# Pairing a two-helix minibinder with a charged helical face

The surface at stake is a helical face of a hemerythrin-like domain-containing protein from Marinobacter. Two stretches of the target form it, one between L4 and Q30 and the other between K116 and E143. Arginines R8, R16, R127 and R130 make much of it positive, E26 and E29 add a negative patch, and A12, A15, L22, L123 and L126 supply greasy ground between them. F182, near the C-terminal end, lies close by. Every pose and every binding outcome here is computed from modelled structures, and none has been measured.

Target sequence: MATLNQVRHDHANMARLLHVLLLRHESLEQGERPDFHLIREVVDYILDYMNAFVKPLERLYSEHQMARKFKAGEAGQQLAEDYQALRERLDLLSENIDMILLDAVVPMDRFADDLKAYLDAHLAYLRAEREQLFPFFREQLTEEEQKRLLDMLPDGAQANLARLKEDYPQLYEEFKAAPSPFA

The binder is a 72-residue minibinder that lays two helices on this face. In the starting model, helix 1 places binder K5 and Y9 by target E26, and W19 over H9, A12 and R16. Helix 2 sets D54, D58 and D62 among the arginines, while L61 and L64 cover the greasy ground.

Starting binder sequence: PSAEKRALYIRLAKASRDWDATMARYHSIKAKYGDSMTEGQKAAFKKSKYDTLDPLVDAMLDLLKEISETPN

Predicted structure:
């Protein structure tokens, strides 16, 4: 199902991934060393997921008059800028994690601050997407337009979960065992 | 973490468990009846599923925001 509902479903998976990262930020704040192999897998998975949407989103905006109007508006421009900024934050985190895993000296306070800033930005972005982009799709597009646009988007969580087990085994085990280590 | 933050994590865990239970329930219904559904029944099934899941996703995201804003 390549529909708006699939994108909304993916927000649940993203919430779980952000939860995993938030717990590791808590460990950093307490002076503990988290599992950086896990953090790298989560960051890389999220970045891969977001990168897969770049071309489909550009095609969406270029092919439809109402989508172009949305993108040209203040909300659409802000969402696009924030999406790119999130990808840049994840690139930086990934580079720093690679350095940490190679035993290079990385200031942990700075890494923790960068991770927190990313988490806050992504949570804000998901709220903006739910409040602005999803209502646009639901209210301004016909069912036929919605289907055509959403068919251009990548497969949802089920296809990603199968790939997750093969490509990101540590994340798969953590994701499967969720919801919270604090419960 | 503070007692306030721990309470938020407990609420997050509940919302996540409710999401999992809801997904499992709809998956079971689809597995049992999916091949015999009309197109109208498939549409109603999908609507019911996501109308039930969407508030849980909102709750999980809201709780994550509150946790991120709550001091240790």
């Amino acid at each position: 199902m390549a529909t708006l509902n699939q994108v909304r479903h993916d927000h649940a998976n993203m919430a779980r991934l952000l939860h995993v990262l938030l717990l590791r930020h808590e460990s950093l704040e307490q002076g503990e060393r988290p599992d950086f192999h896990l953090i790298r897998e989560v960051v890389d998975y999220i970045l891969d997921y977001m990168n897969a949407f770049v071309k489909p989103l550009e095609r969406l905006y270029s092919e439809h008059q109402m989508a172009r109007k949305f993108k040209a508006g203040e909300a659409g421009q802000q969402l696009a800028e924030d999406y790119q900024a999130l990808r840049e934050r994840l690139d930086l985190l990934s580079e720093n994690i690679d350095m940490i895993l190679l035993d290079a000296v990385v200031p942990m306070d700075r890494f923790a601050d960068d991770l927190k800033a990313y988490l806050d930005a992504h949570l804000a972005y998901l709220r903006a997407e739910r409040e602005q982009l999803f209502p646009f799709f639901r209210e301004q597009l016909t069912e036929e337009e919605q289907k055509r646009l959403l068919d251009m988007l990548p497969d949802g969580a089920q296809a990603n979960l199968a790939r997750l087990k093969e490509d990101y085994p540590q994340l798969y085990e953590e994701f499967k065992a969720a919801p919270s280590p604090f419960a | 973490p503070s007692a306030e933050k721990r309470a938020l994590y407990i609420r997050l865990a509940k919302a996540s468990r409710d999401w999992d239970a809801t997904m499992a329930r709809y998956h079971s219904i689809k597995a049992k009846y999916g091949d015999s559904m009309t197109e109208g029944q498939k549409a109603a099934f999908k609507k019911s599923k996501y109308d039930t899941l969407d508030p849980l996703v909102d709750a999980m995201l809201d709780l994550l925001k509150e946790i991120s804003e709550t001091p240790n």

## K5L, L12V and D58N

For binding to the target, the triple replacement K5L, L12V and D58N is predicted to be strongly detrimental. In the best design so far, which is still the start, helix 1 contributes a salt bridge from K5 to E26 and packing of L12 on H19, and helix 2 a salt bridge from D58 to R130. In the mutant, the model no longer places the binder with confidence, so there are no new contacts to read. K5L and D58N each remove a charge that faces an opposite one, a plausible cause, but the three changes cannot be separated. The start stands.

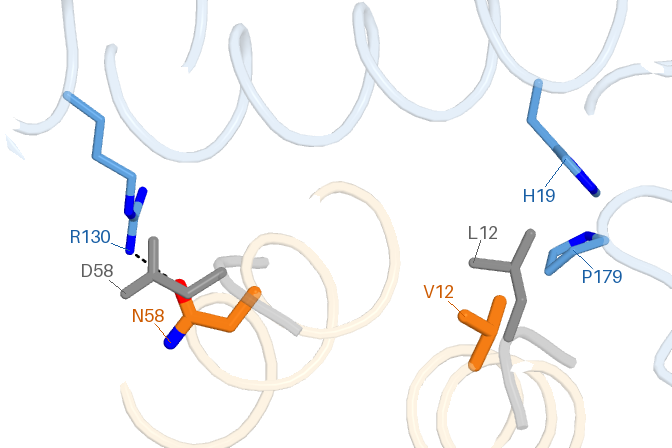
Close-up of D58N and L12V with target residues H19, R130 and P179; the old side chains are gray, the new ones orange and the target's residues blue. The close-ups each come from a single predicted structure, whose polar contacts are dashed; some don't hold up in repeat predictions, and the text doesn't count them.

## D58Y

With D58Y, the binder is likely looser than the best design so far, by a plain margin. D58 sits on helix 2 and forms a salt bridge with target R130. Y58 still packs on R130, but without a charge to pair with it. Binder D62 picks up a salt bridge to R130 while D54 loses its own. The likely reason is that an aromatic ring does not replace a negative charge beside this arginine. The replacement is dropped.

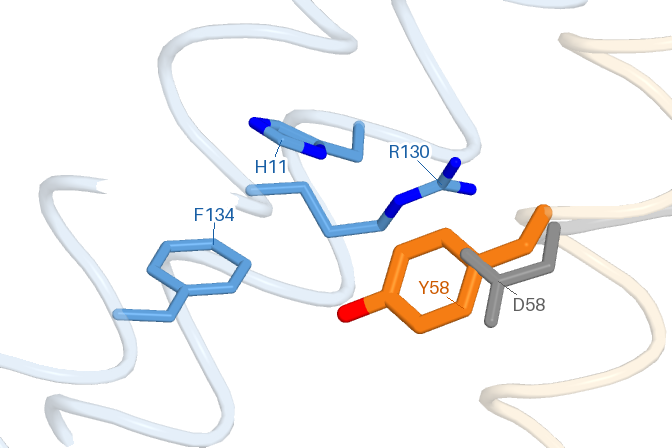
Close-up of D58Y with target residues H11, R130 and F134.

## R17K, D54Q and L64I

The predicted outcome of R17K, D54Q and L64I together is a large loss of binding to the target. R17, on helix 1, only grazes A183 to begin with, and K17 touches nothing steadily. On helix 2, I64 keeps the old leucine's packing on A15, H19 and L123. The clearest change is at position 54, where D54 has salt bridges to R8 and R130 and Q54 keeps only a hydrogen bond and packing on R8. Losing that charge may well matter, though no mutant here tests it alone. The best design so far is unchanged.

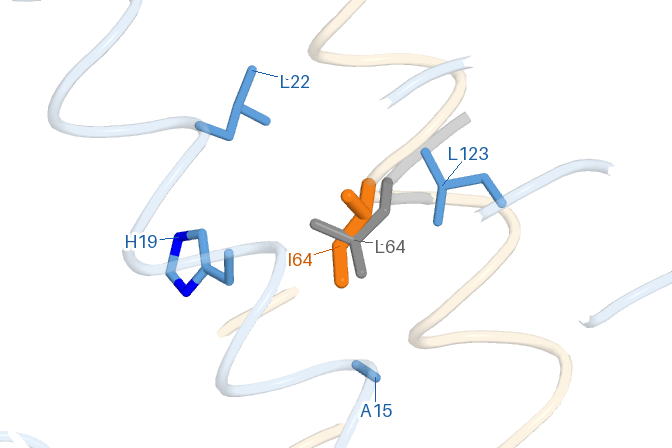
Close-up of L64I with target residues A15, H19, L22 and L123.

## Y9K

As a variant of the best design so far, Y9K is predicted to be an equally effective binder of the target. Y9 lies on helix 1, packing on H19, L23 and F182 and hydrogen bonding to E26. K9 gives up the packing and forms a salt bridge with E26. One reading is that the new charge pairing roughly pays for the lost aromatic surface. The tyrosine stays for now.

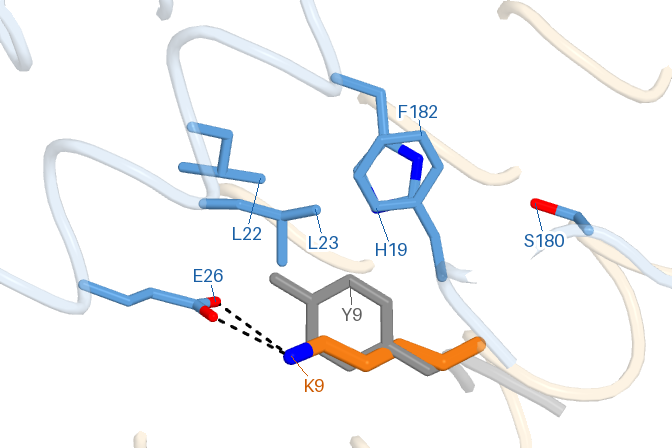
Close-up of Y9K with target residues H19, L22, L23, E26, S180 and F182.

## D20N

In silico, D20N should not alter affinity for the target. D20, on helix 1, forms a salt bridge with R16. N20 has no charge and makes only light contact with R16, P179 and S180. This suggests that the D20 pairing adds little on its own to the predicted binding. The aspartate is kept.

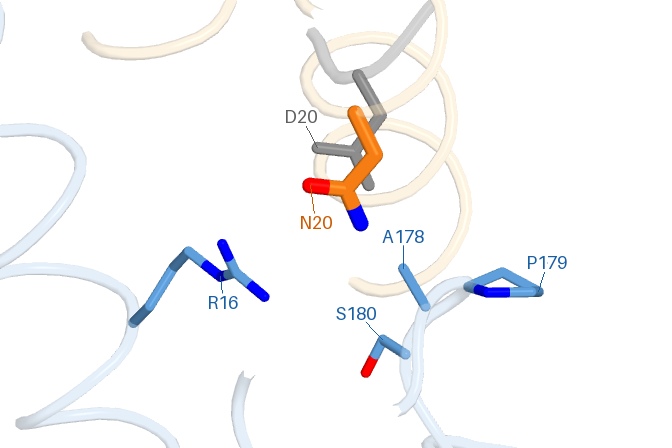
Close-up of D20N with target residues R16, A178, P179 and S180.

## L61V

L61V seems to leave predicted affinity intact. L61 sits on helix 2 and packs on A15 and L126. The shorter V61 holds on to L126 but loses A15. Nearby, D54 gives up its salt bridge to R130 while D58 gains one to R8. Valine is still greasy, which probably suffices against L126. The replacement is not carried forward.

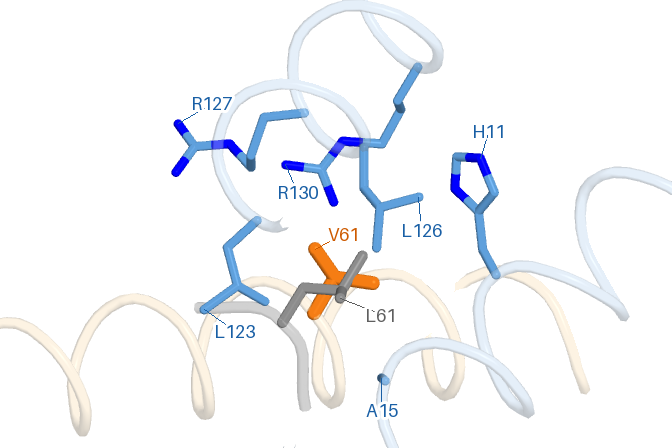
Close-up of L61V with target residues H11, A15, L123, L126, R127 and R130.

## L61I

For binding to the target, L61I is predicted to be neutral. Starting from the same leucine, I61 keeps L126, loses A15 and adds packing on R127. As with valine, the side chain remains hydrophobic, and the model appears tolerant of its exact shape. The best design so far keeps L61.

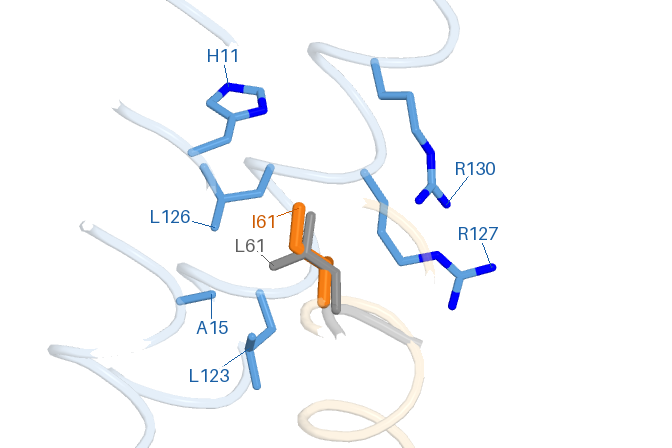
Close-up of L61I with target residues H11, A15, L123, L126, R127 and R130.

## A13F, V57L and D58R

With A13F, V57L and D58R combined, the binder is likely much looser than the best design so far. A13, on helix 1, merely brushes P179, S180 and A183. On helix 2, V57 packs on H11, A12 and R130, and D58 forms its salt bridge with R130. The mutant has no confidently modelled pose. D58R sets a positive charge where R130 already supplies one, so repulsion is a reasonable suspect, but the other two changes may share the blame. None of the three is kept.

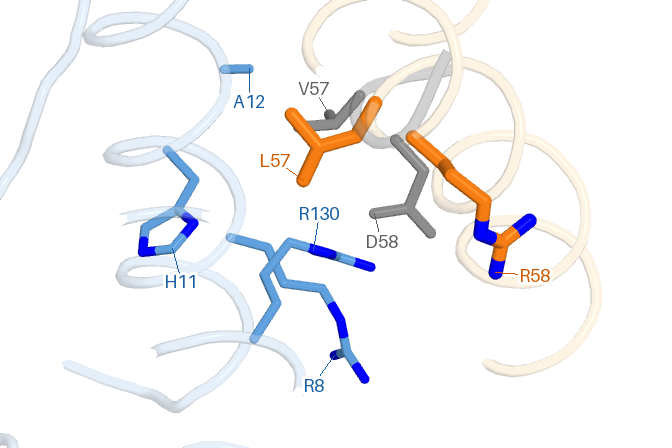
Close-up of V57L and D58R with target residues R8, H11, A12 and R130.

## V57D

The predicted outcome of V57D is a gain in binding to the target, and a plain one. On helix 2, V57 packs on H11, A12 and R130. D57 gives up that packing for a salt bridge with R8. Elsewhere, W19 now packs on R8 and K46 forms a salt bridge with E143. The likely reason is that a negative charge suits this arginine-rich patch better than a small greasy side chain. V57D is carried forward, and the best design so far is now the start plus this replacement.

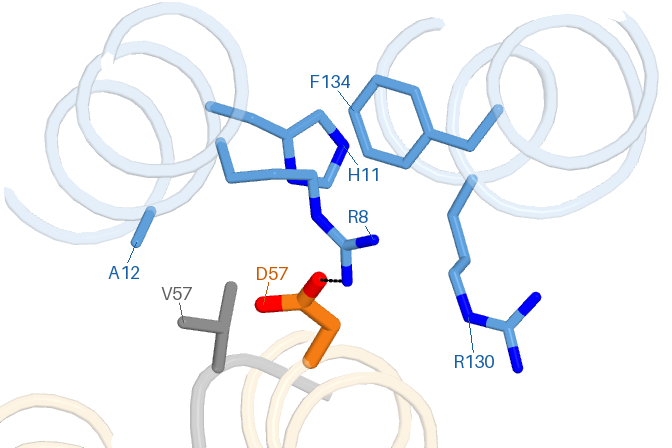
Close-up of V57D with target residues R8, H11, A12, R130 and F134.

## Y9N, M60K and L64F

As a variant of the best design so far, the Y9N, M60K and L64F mutant is predicted to be a much weaker binder of the target. On helix 1, N9 hydrogen bonds to H19 and E26 and packs on L23, but no longer packs on H19. On helix 2, K60 makes only passing contact, as M60 did, and F64 keeps H19 and L123, loses A15 and reaches L18 and L22. S16 also loses its hydrogen bonds to R16. These contacts do not single out a culprit. All three replacements are dropped.

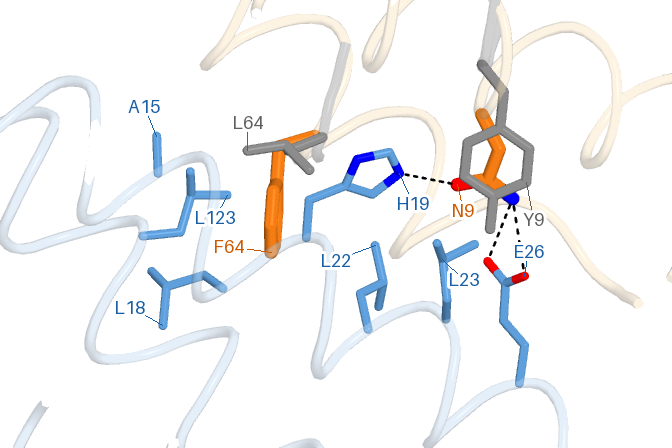
Close-up of L64F and Y9N with target residues A15, L18, H19, L22, L23, E26 and L123.

## L61Y

In silico, L61Y should lower affinity for the target, by a plain margin. L61, on helix 2, now packs on L126 and R127. Y61 keeps both, adds packing on H11, A15 and R130, and hydrogen bonds to H11. Contacts lost elsewhere include K5 packing on E26 and the hydrogen bond from the D54 backbone to R130. The richer local contacts do not explain the poorer prediction. L61 remains.

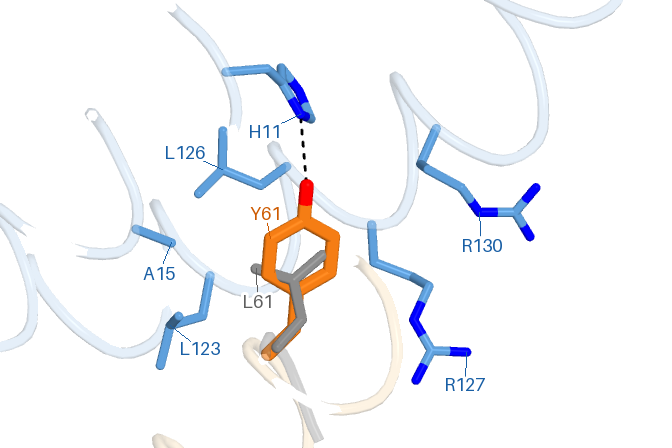
Close-up of L61Y with target residues H11, A15, L123, L126, R127 and R130.

## H27F

H27F seems to leave predicted affinity intact. H27, toward the end of helix 1, has no steady contact with the target. F27 packs on N5, while M23 loses its packing on H9. A greasy ring against a polar asparagine is a modest match, which may be why little changes. The histidine stays for now.

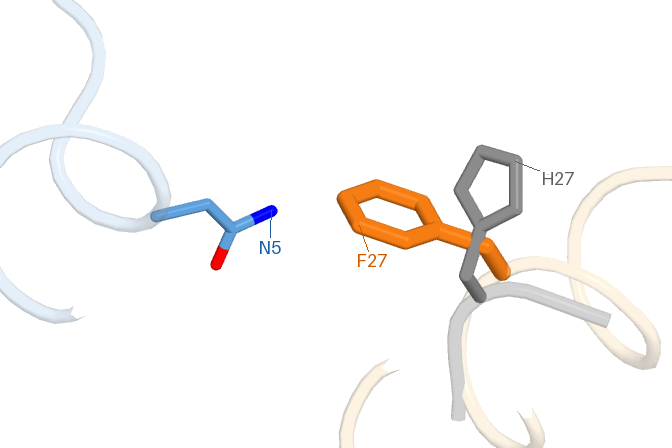
Close-up of H27F with target residue N5.

## R17G

For binding to the target, R17G is predicted to be neutral. R17, on helix 1, only skims P179, and G17 has no side chain to touch anything. With so little contact to lose, an unchanged prediction makes sense. The arginine is retained.

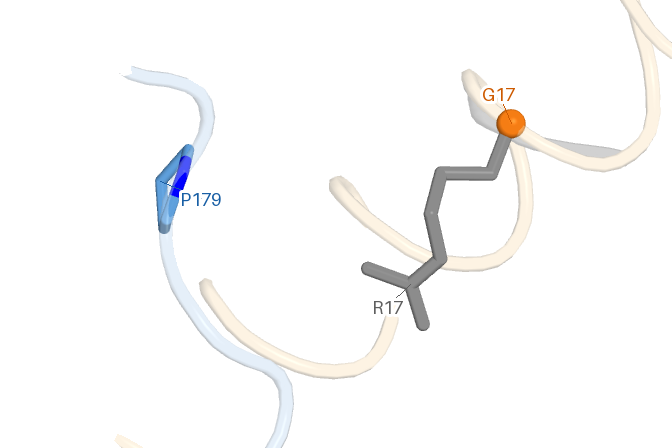
Close-up of R17G with target residue P179.

## D58Q

With D58Q, the binder is likely much looser than the best design so far. In this background, D58 on helix 2 forms salt bridges with both R127 and R130. Glutamine is polar but uncharged, and the model finds no confident pose for the mutant. The lost negative charge is the probable reason, in keeping with D58Y. D58 stays.

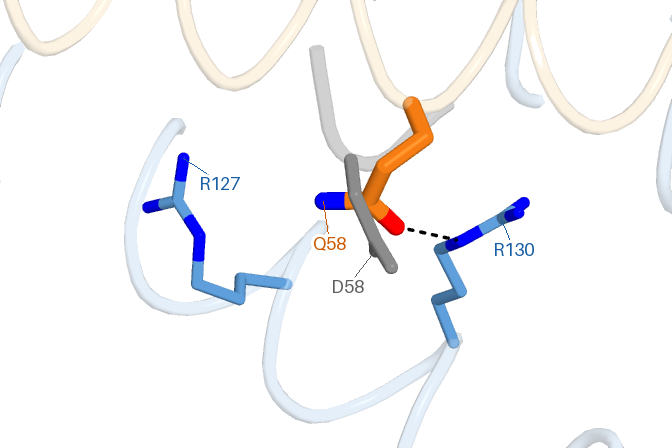
Close-up of D58Q with target residues R127 and R130.

## L12Q, A13Y and D57W

The predicted outcome of L12Q, A13Y and D57W is a large loss of binding to the target. On helix 1, Q12 barely meets H19, where L12 packs, and Y13 finds no steady partner. On helix 2, W57 packs on H11, A12, L126 and R130, but the D57 salt bridge with R8 is gone. Swapping that charge for a large ring may hurt, though the changes at 12 and 13 could contribute. The best design so far still carries only V57D.

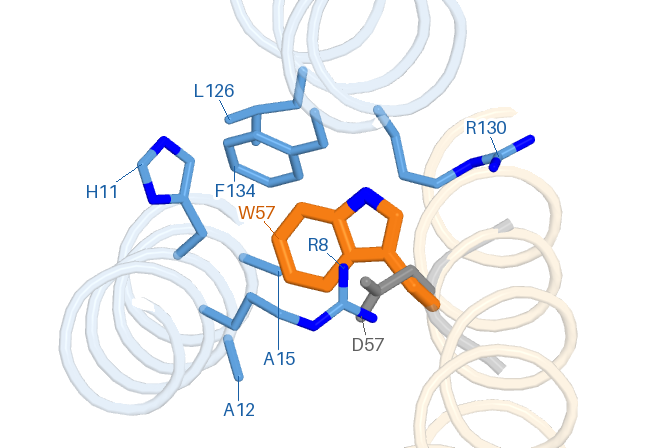
Close-up of D57W with target residues R8, H11, A12, A15, L126, R130 and F134.

## Y9K, H27F and K49H

As a variant of the best design so far, the Y9K, H27F and K49H mutant is predicted to be a stronger binder of the target, by a plain margin. On helix 1, K9 trades the tyrosine's packing and hydrogen bond for a salt bridge with E26, and F27 lightly touches N5. On helix 2, H49 keeps the hydrogen bond to N5 that K49 made. Nearby, Y50 gains contacts with N5 and D51 a salt bridge with R138. Y9K, before V57D, and H27F, after it, were each predicted neutral alone, and K49H has no test of its own, so the gain belongs to the set. All three join V57D.

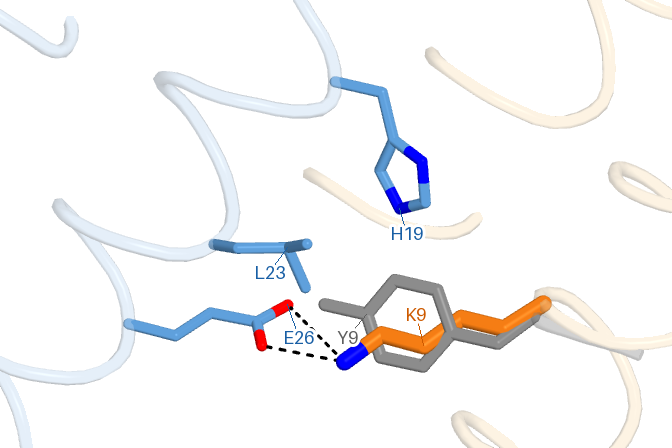
Close-up of Y9K with target residues H19, L23 and E26.

## W19Y

In silico, W19Y should not alter affinity for the target. W19, on helix 1, packs on R8, H9 and A12. Y19 keeps A12 and hydrogen bonds to the backbone of R8. A smaller aromatic side chain with a polar group may balance what the larger one loses. The tryptophan is kept.

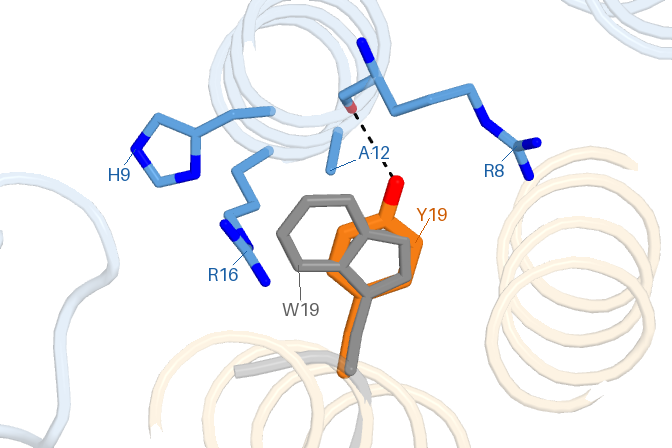
Close-up of W19Y with target residues R8, H9, A12 and R16.

## The final design

The overall best design is the start plus Y9K, H27F, K49H and V57D. It is predicted to bind far better than the start, with a confidently modelled interface.

Final binder sequence: PSAEKRALKIRLAKASRDWDATMARYFSIKAKYGDSMTEGQKAAFKKSHYDTLDPLDDAMLDLLKEISETPN

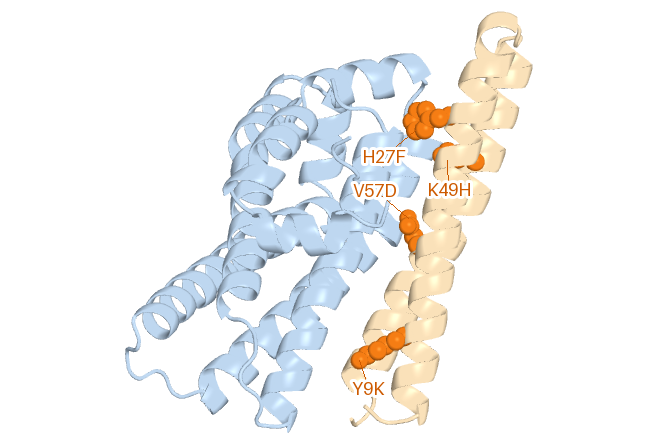
The whole final complex, with the target pale blue, the binder pale orange and the side chains that differ from the start shown as orange spheres.

## What this target wants from a binder

The predictions favor a helix 2 that brings negative charge to the target's arginines. Position 58 is the clearest case: aspartate is best there, tyrosine and glutamine each cost binding alone, and asparagine and arginine appear only in failing combinations. Position 57 also favors aspartate, facing R8; leucine and tryptophan there fall in mutants with other changes, so their own cost is uncertain. D54 likely belongs to the same group, on weaker evidence.

Position 61 wants a medium-sized hydrophobic side chain: leucine, isoleucine and valine are predicted equivalent, and tyrosine is worse. Leucine at 64 covers A15, H19 and L123 and is a sensible default, since isoleucine and phenylalanine were only modelled alongside other changes.

On helix 1, a positive charge at position 9 suits E26, harmless alone and part of a winning set. K5 faces the same glutamate and is best left alone. Position 19 accepts either tryptophan or tyrosine. Positions 17 and 20 tolerate the loss of their charges, at least in R17G and D20N, so they offer room for other needs.

What to avoid, above all, is removing the acid at 58. Extra contacts are not a safe guide either: Y61 touches more of the target than L61 and is still predicted to bind less well.